Biochemist: The target is a nucleotidyltransferase family protein from Faecalicoccus.

Target sequence: MNKSKQIYTLDEIKQIASSVFSQYPTIQSAYLFGSYARCEATPNSDLDFLIQLVDDEFITLKKSFIVDVDLEDAFHKQVDVLTNRDLLKLRSKNIEREMILIYESLSDE

Starting nanobody: QVQLVESGGGLVQAGGSLRLSCVVSGSDFSEFNYGWYRQAPGKQRELVAAILDDGTTFYVDSVKGRFTISKDNAKKTVYLQMNSLKPEDTADYFCNLRRIGRGGFSVWGQGTQVTVSS

The predicted pose of the binder on its target:
């Protein structure tokens, strides 16, 4: 019902997000960016993730309707999930400078 | 403020049909992607079908060929036509809207129960 007003710690973000990302073999790694990565998060802040896919054929529709929803359910917050393709379109240098690796899959399982 | 109201659920015998409706208010209907999700007792919520702003659709394998998602821009309504219903389709069904591209914006409806008896 209500969105969480909790400000998550980096360790909490890593633990919760990894439990979601590990369910999807196509996700190679994930980074945190935005206010949480800058240590500027407030109770109303969204969580911002950048995911890197195993190959470039991942369908954006699938991510938007499955991965994003799983993250929202896990954190009880709005999330913003970008792919490498999205990052290239945005041409944002700030994301690359501030992003923190939070998840990396085990290879070949 | 954006709101979603689902309707059309109910009790139906296996093999029957239902049409779910999701009426959207408080926003430009055409700027979002829409999805129907379902949650059975004791299970996690799962995607059933989705429709993009351009009309592109996606279905999970368990409903492909039986369910059809559609929308009516004039009525600001998203539909899920469910045919050949099975007991395993029993669940609460939820409408969701999501912003295209960057955003992290989404809205859920309150849900409508579908019960399929054998």
């Amino acid at each position: 019902m209500n969105k969480s007003k909790q400000i998550y710690t980096l360790d909490e973000i890593k633990q919760i997000a990894s439990s979601v990302f590990s369910q999807y073999p196509t996700i190679q790694s994930a980074y945190l960016f935005g206010s949480y990565a800058r240590c500027e998060a407030t109770p109303n802040s969204d969580l911002d993730f950048l995911i890197q896919l195993v190959d470039d054929e991942f369908i954006t529709l699938k991510k938007s309707f499955i991965v994003d929803v799983d993250l929202e359910d896990a954190f009880h917050k709005q999330v913003d999930v970008l792919t490498n393709r999205d990052l290239l379109k945005l041409r944002s240098k700030n994301i690359e400078r501030e992003m923190i690796l939070i998840y990396e899959s085990l290879s070949d399982e | 403020q954006v709101q979603l109201v689902e309707s059309g659920g109910g009790l139906v015998q296996a093999g029957g049909s239902l049409r779910l409706s999701c009426v959207v208010s408080g926003s430009d209907f055409s700027e979002f992607n829409y999805g129907w999700y379902r949650q059975a007792p004791g299970k996690q919520r799962e995607l059933v079908a989705a429709i993009l702003d351009d009309g592109t659709t996606f279905y999970v394998d368990s409903v492909k060929g039986r369910f059809t998602i559609s929308k009516d821009n004039a009525k600001k309504t998203v539909y899920l036509q469910m045919n050949s219903l099975k007991p395993e389709d029993t669940a609460d069904y939820f409408c969701n809207l999501r912003r295209i591209g960057r955003g992290g914006f989404s809205v859920w409806g309150q849900g409508t129960q579908v019960t399929v008896s054998s």

All structures and binding effects here come from computation rather than measurement.

Tell me whether A50M+G104T+S106F gains or loses predicted affinity.

Structural biologist: It loses predicted affinity. All three side chains grow, in CDR2 and CDR3, but neither design docks convincingly, so no contacts explain the loss. The starting nanobody remains the current lead.

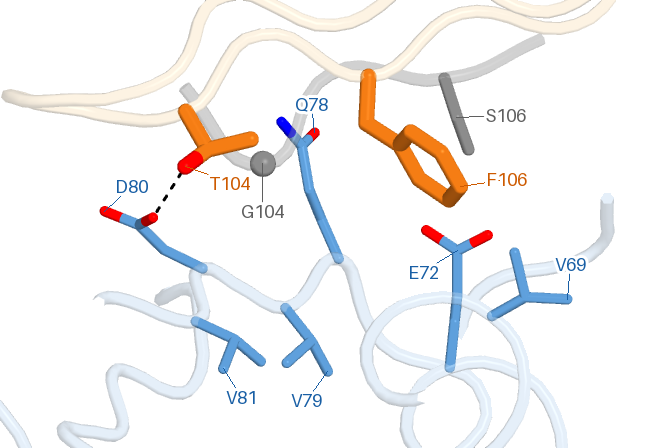
G104T+S106F, with old side chains gray, new ones orange, and target residues including Glu72, Gln78 and Asp80 blue. These views use one predicted model apiece and draw its polar contacts as dashes; the text follows the consensus of the predictions, so the two can differ.

Biochemist: Judge N33H+F58P+R98K: does modelled binding drop?

Structural biologist: Yes, it drops in the model. These edits span all three CDRs, and without a reliable placement the cause is unclear.

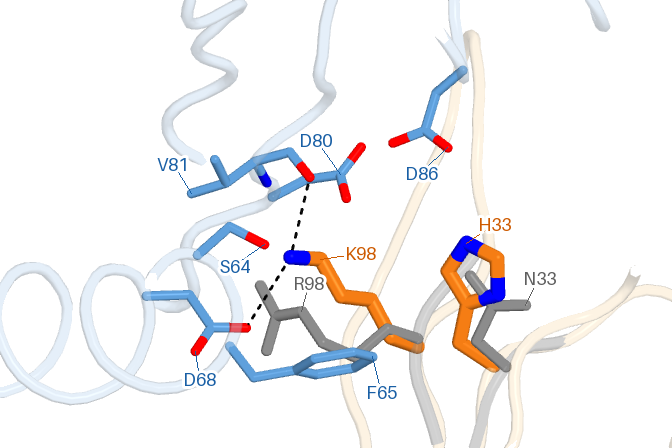
R98K+N33H near target Phe65, Asp68 and Asp86, with the old binder laid onto the new pose.

Biochemist: Does R102S+G104Q make this a weaker binder in the predictions?

Structural biologist: Yes, it is predicted to be weaker. CDR3 gives up a positive charge and a flexible glycine, but again there is no dependable interface to interpret.

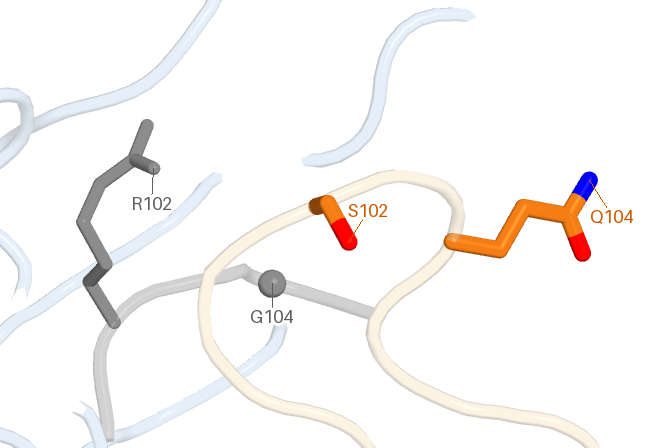
G104Q+R102S, with the old binder laid onto the new pose and no target residue close enough to draw.

Biochemist: Does N33D+Y59D+G101P weaken or strengthen the computed association?

Structural biologist: It greatly strengthens the computed association and becomes the current lead. A credible pose emerges. In CDR1, Asp33 forms a salt bridge with target Arg85, although the target's like-charged Asp86 lies close. The backbone of Asp59 in CDR2 hydrogen-bonds to target Lys62, and Pro101 in CDR3 rests against target Leu90. Charge pairing and a stiffer loop may both help, but their effects cannot be separated.

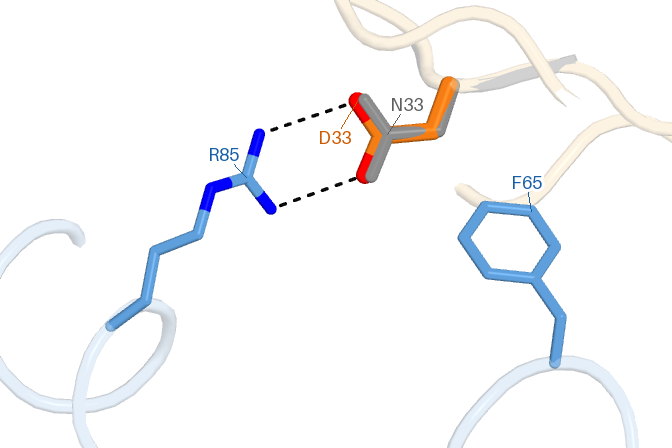
N33D near target Phe65 and Arg85, with the old binder laid onto the new pose.

Biochemist: Is F32N+F105L expected to make the binder stickier?

Structural biologist: No, about equally sticky by prediction, so the current lead stays. Binder position 32 has no lasting contact with either side chain, while Phe105 and Leu105 both merely graze target Gln78 and Asp80.

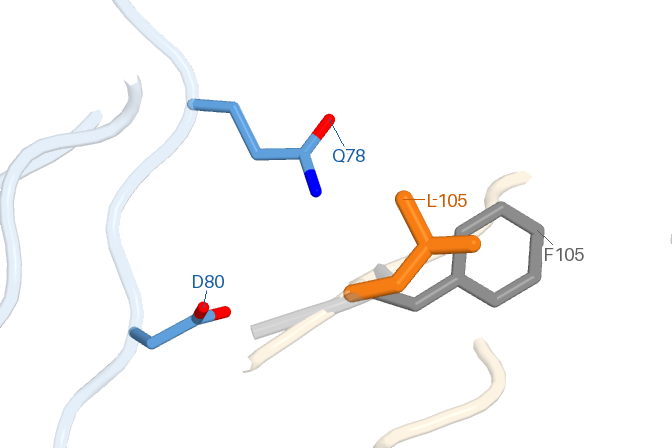
F105L beside target Gln78 and Asp80.

Biochemist: Can I order G35V+R98K without expecting to lose binding?

Structural biologist: Yes, binding is predicted to improve, and this becomes the current lead. In CDR1, Val35 sits against target Phe65, which glycine hardly reaches. In CDR3, Lys98 keeps arginine's contact with that ring and its salt bridge to target Asp68, but loses hydrogen bonds to target Ser64 and the Val81 backbone. Binder Leu47 leaves the ring. Filling space beside Phe65 plausibly helps, though neither edit is isolated.

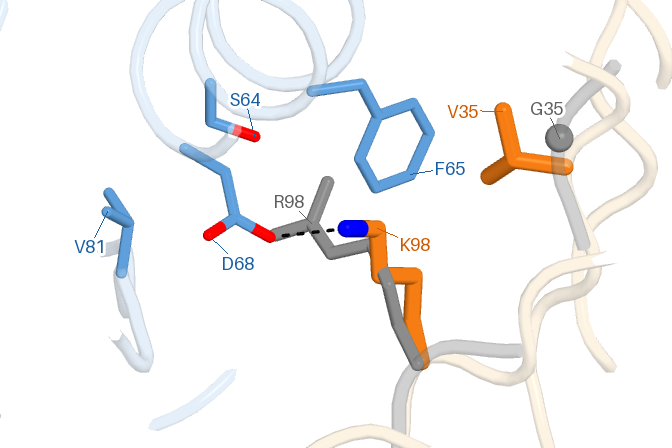
R98K+G35V with target Ser64, Phe65, Asp68 and Val81.

Biochemist: Does F58Y+I100Q+R102Y gain or lose computed affinity?

Structural biologist: It loses a great deal of computed affinity, along with any reliable pose. In the current lead, binder Phe58 lies against target Lys62 and Phe65, Ile100 meets target Lys89, and Arg102 brushes target Leu90. Making the first two more polar may spoil their packing.

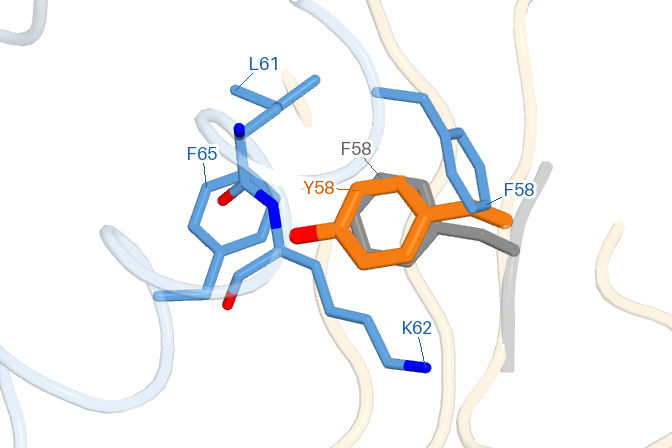
Binder edit F58Y with the target's Phe58, Leu61, Lys62 and Phe65.

Biochemist: Judge D33T+I100T+F105V: does predicted binding drop?

Structural biologist: Yes, predicted binding drops. Binder Thr33 meets target Phe65 but forfeits the salt bridge to target Arg85, as does binder Asp53. In CDR3, Thr100 lets go of target Lys89. Val105 only skims target Gln78, whereas phenylalanine in the current lead lies against target Asp46 and Gln78 and bonds through its backbone to Asp80. New packing by binder Leu47 and Pro101 apparently cannot compensate.

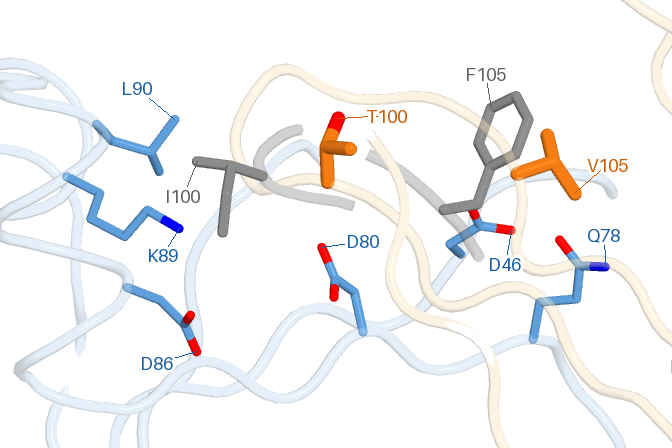
F105V+I100T with target Asp46, Gln78, Asp80 and Lys89.

Biochemist: Does P101L+S106W make a weaker binder in the model?

Structural biologist: Yes, far weaker in the model, with no trustworthy placement. Beforehand, binder Pro101 grazes target Leu90, and the Ser106 backbone hydrogen-bonds to target Asp80. Removing proline's constraint or adding tryptophan's bulk might disturb CDR3.

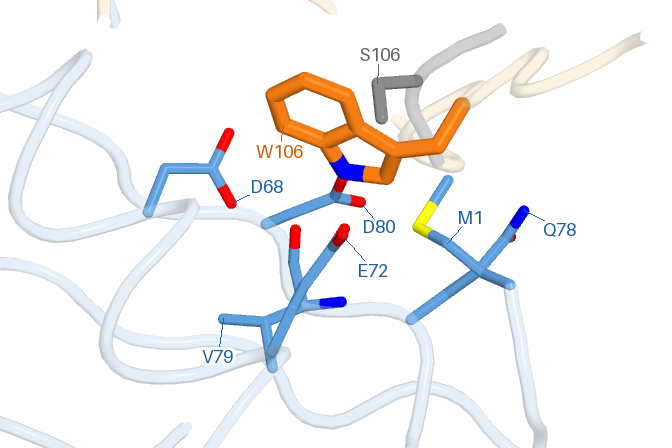
S106W near target Glu72, Gln78 and Asp80, with the mutant laid onto the earlier pose.

Biochemist: Does K98R+F105L weaken or strengthen the predicted association?

Structural biologist: It weakens the predicted association. Binder Arg98 stays on target Phe65 but exchanges the Asp68 salt bridge for a hydrogen bond to the target's Val81 backbone. Binder Leu105 retains only glancing versions of phenylalanine's contacts. Binder Trp108 also leaves target Val69, while Leu47 regains target Phe65. A looser CDR3 grip may be responsible.

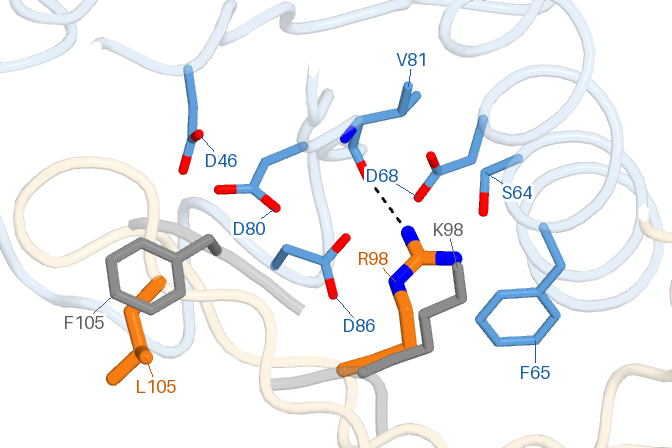
K98R+F105L with target Asp46, Phe65, Asp68, Asp80 and Val81.

Biochemist: Is K98R+R102F modelled as stickier?

Structural biologist: No, it is modelled as about equally sticky, and is not kept. Binder Arg98 makes the same exchange, while Phe102 settles against target Arg91 instead of brushing Leu90. In the framework, Gln44 gains hydrogen bonds to target Asp70 and Asp73, but binder Tyr37, Arg45 and Trp108 lose their respective contacts with target Phe65, Asp73 and Val69. Gains and losses may cancel.

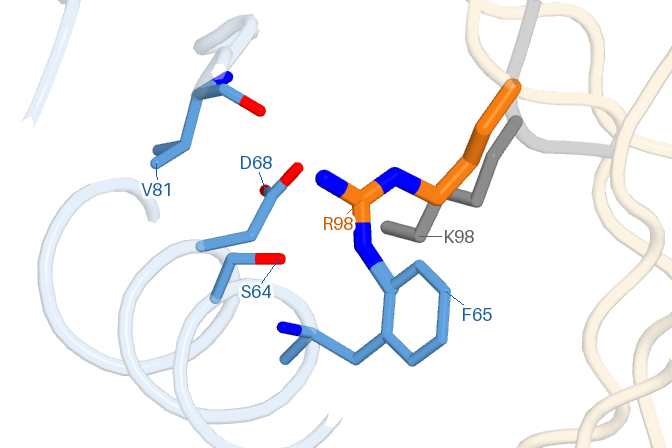
K98R beside target Ser64, Phe65, Asp68 and Val81.

Biochemist: Can I order T56F+F58V without worrying about predicted binding?

Structural biologist: No, binding is expected to fall sharply. In CDR2, Phe56 keeps threonine's contact with target Phe58 and adds target Leu61. Binder Val58 still meets target Lys62 but no longer Phe65, which binder Leu47 picks up. Binder Asp33 and Asp53 both lose their salt bridges to target Arg85, suggesting a cost beyond the edited spot.

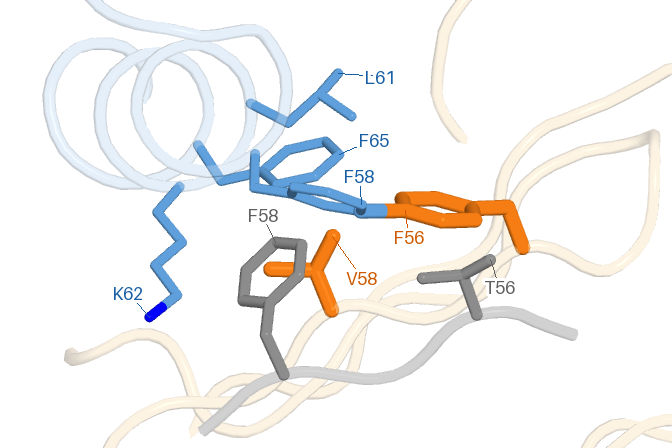
Binder edits F58V+T56F with the target's Phe58, Leu61, Lys62 and Phe65.

Biochemist: Tell me whether L52D+P101I+G104L gains or loses modelled affinity.

Structural biologist: It loses modelled affinity heavily and no longer docks convincingly. Leu52 in CDR2 normally covers target Phe65, a poor partner for charged aspartate. Binder Pro101 only brushes target Leu90, and Gly104 target Asp48 and Asp80, but replacing them could reshape CDR3.

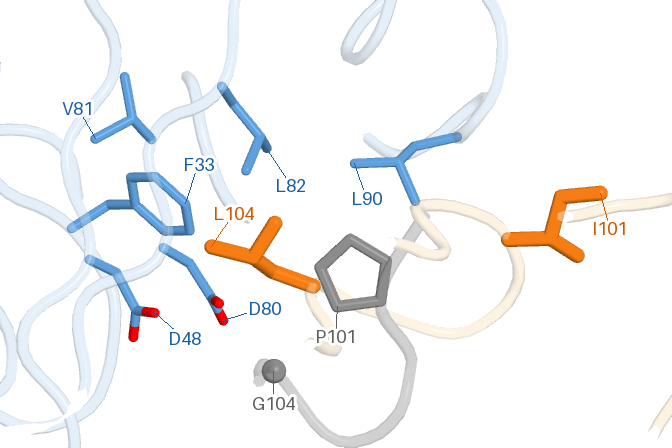
G104L+P101I near target Asp48, Asp80 and Leu90, with the mutant laid onto the earlier pose.

Biochemist: Judge D33N+D53E+K98R: does computed binding drop?

Structural biologist: Yes, computed binding drops steeply. The binder's neutral Asn33 and longer Glu53 both lose their salt bridges to target Arg85, though Glu53 keeps the one to target Lys89. Binder Arg98 pairs with target Asp68 and Glu72 and bonds to the Val79 backbone, but leaves target Phe65, as do binder Tyr37 and Ala50. Even conservative edits seem able to upset this fit.

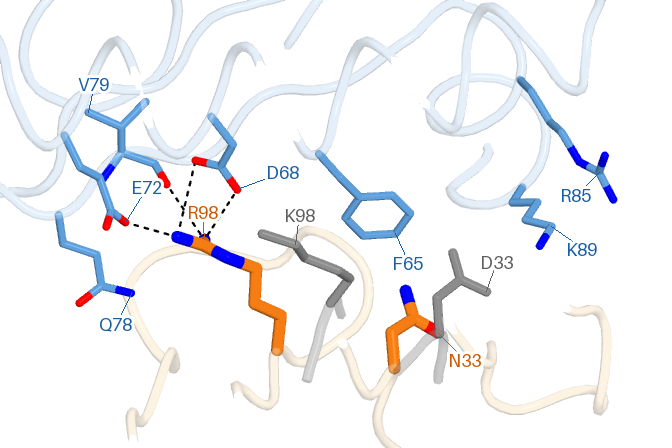
K98R+D33N with target Phe65, Asp68, Glu72 and Arg85.

Biochemist: Is L52F+R102Y predicted to be a weaker binder?

Structural biologist: Yes, much weaker by prediction, and its placement becomes uncertain. Phenylalanine may be too bulky where binder Leu52 meets target Phe65. However, R102Y, at the light contact with target Leu90, also appears in an earlier mutant that loses its pose, so either edit could be responsible.

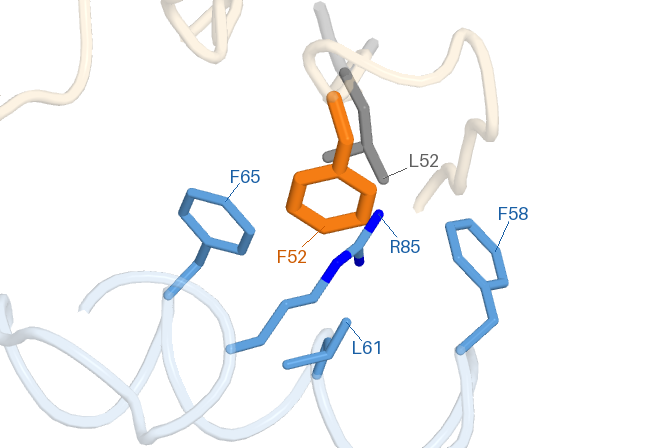
L52F with target Phe58, Leu61, Phe65 and Arg85.

Biochemist: Does L52E+P101V weaken or strengthen the modelled association?

Structural biologist: It greatly weakens the modelled association, leaving no credible pose. A charge again replaces the binder's leucine against target Phe65, and CDR3 again loses its proline near target Leu90. Both are plausible causes.

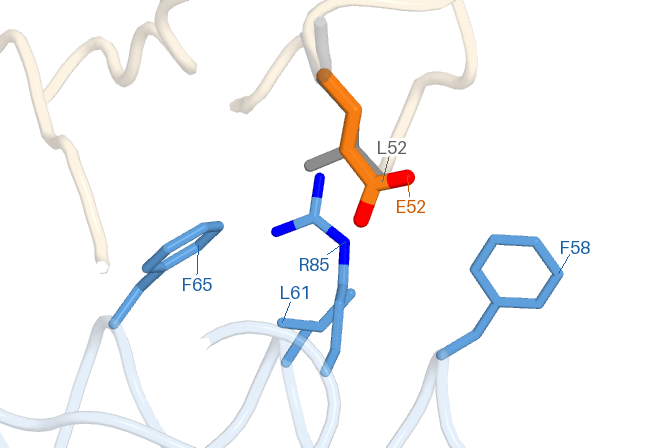
L52E near target Phe58, Phe65 and Arg85, with the mutant laid onto the earlier pose.

Biochemist: Does V35G+D53S+K98R make the binder stickier in the predictions?

Structural biologist: No, it is predicted to be less sticky. Binder Gly35 scarcely reaches target Phe65, and Ser53 offers a hydrogen bond to target Arg85 in place of salt bridges to Arg85 and Lys89. Binder Arg98 trades target Asp68 for Ser64 and the Val81 backbone, and binder Arg45 loses target Asp73. New contacts from binder Glu31 and Leu47 seem insufficient to offset this.

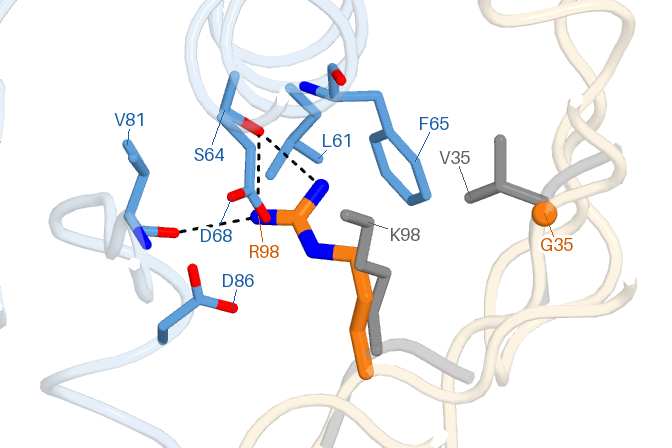
K98R+V35G with target Ser64, Phe65, Asp68 and Val81.

Biochemist: Which design is best overall?

Structural biologist: The one carrying N33D+G35V+Y59D+R98K+G101P. It is predicted to bind far better than the start, with moderate confidence in its interface.

Final sequence: QVQLVESGGGLVQAGGSLRLSCVVSGSDFSEFDYVWYRQAPGKQRELVAAILDDGTTFDVDSVKGRFTISKDNAKKTVYLQMNSLKPEDTADYFCNLKRIPRGGFSVWGQGTQVTVSS

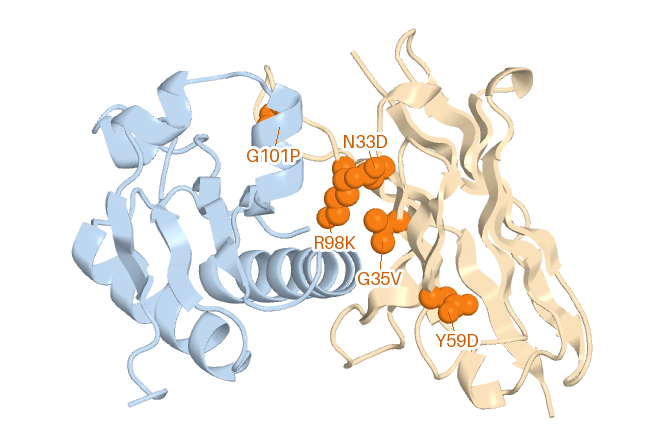
The final complex, with the target pale blue, the binder pale orange and side chains that differ from the start as orange spheres.

Biochemist: What does this target want from a binder?

Structural biologist: The edits always come in groups, so individual preferences are inferences. The predictions favor surrounding target Phe65 with hydrophobic side chains: binder Val35, Tyr37, Ala50, Leu52 and Phe58. They also favor complementary charges, with binder Asp33 and Asp53 facing the target's Arg85 and Lys89 patch, Lys98 facing target Asp68, and Arg45 facing target Glu72 and Asp73.

Further support comes from nonpolar binder Ile100, Phe105 and Trp108 against target Lys89, Gln78 and Val69 respectively, and from the binder backbone at 105 and 106 bonding to target Asp80.

The predictions argue against charge or extra bulk at binder position 52, replacing binder Pro101 or Phe58, and giving up the salt bridges to target Arg85, even for new contacts elsewhere.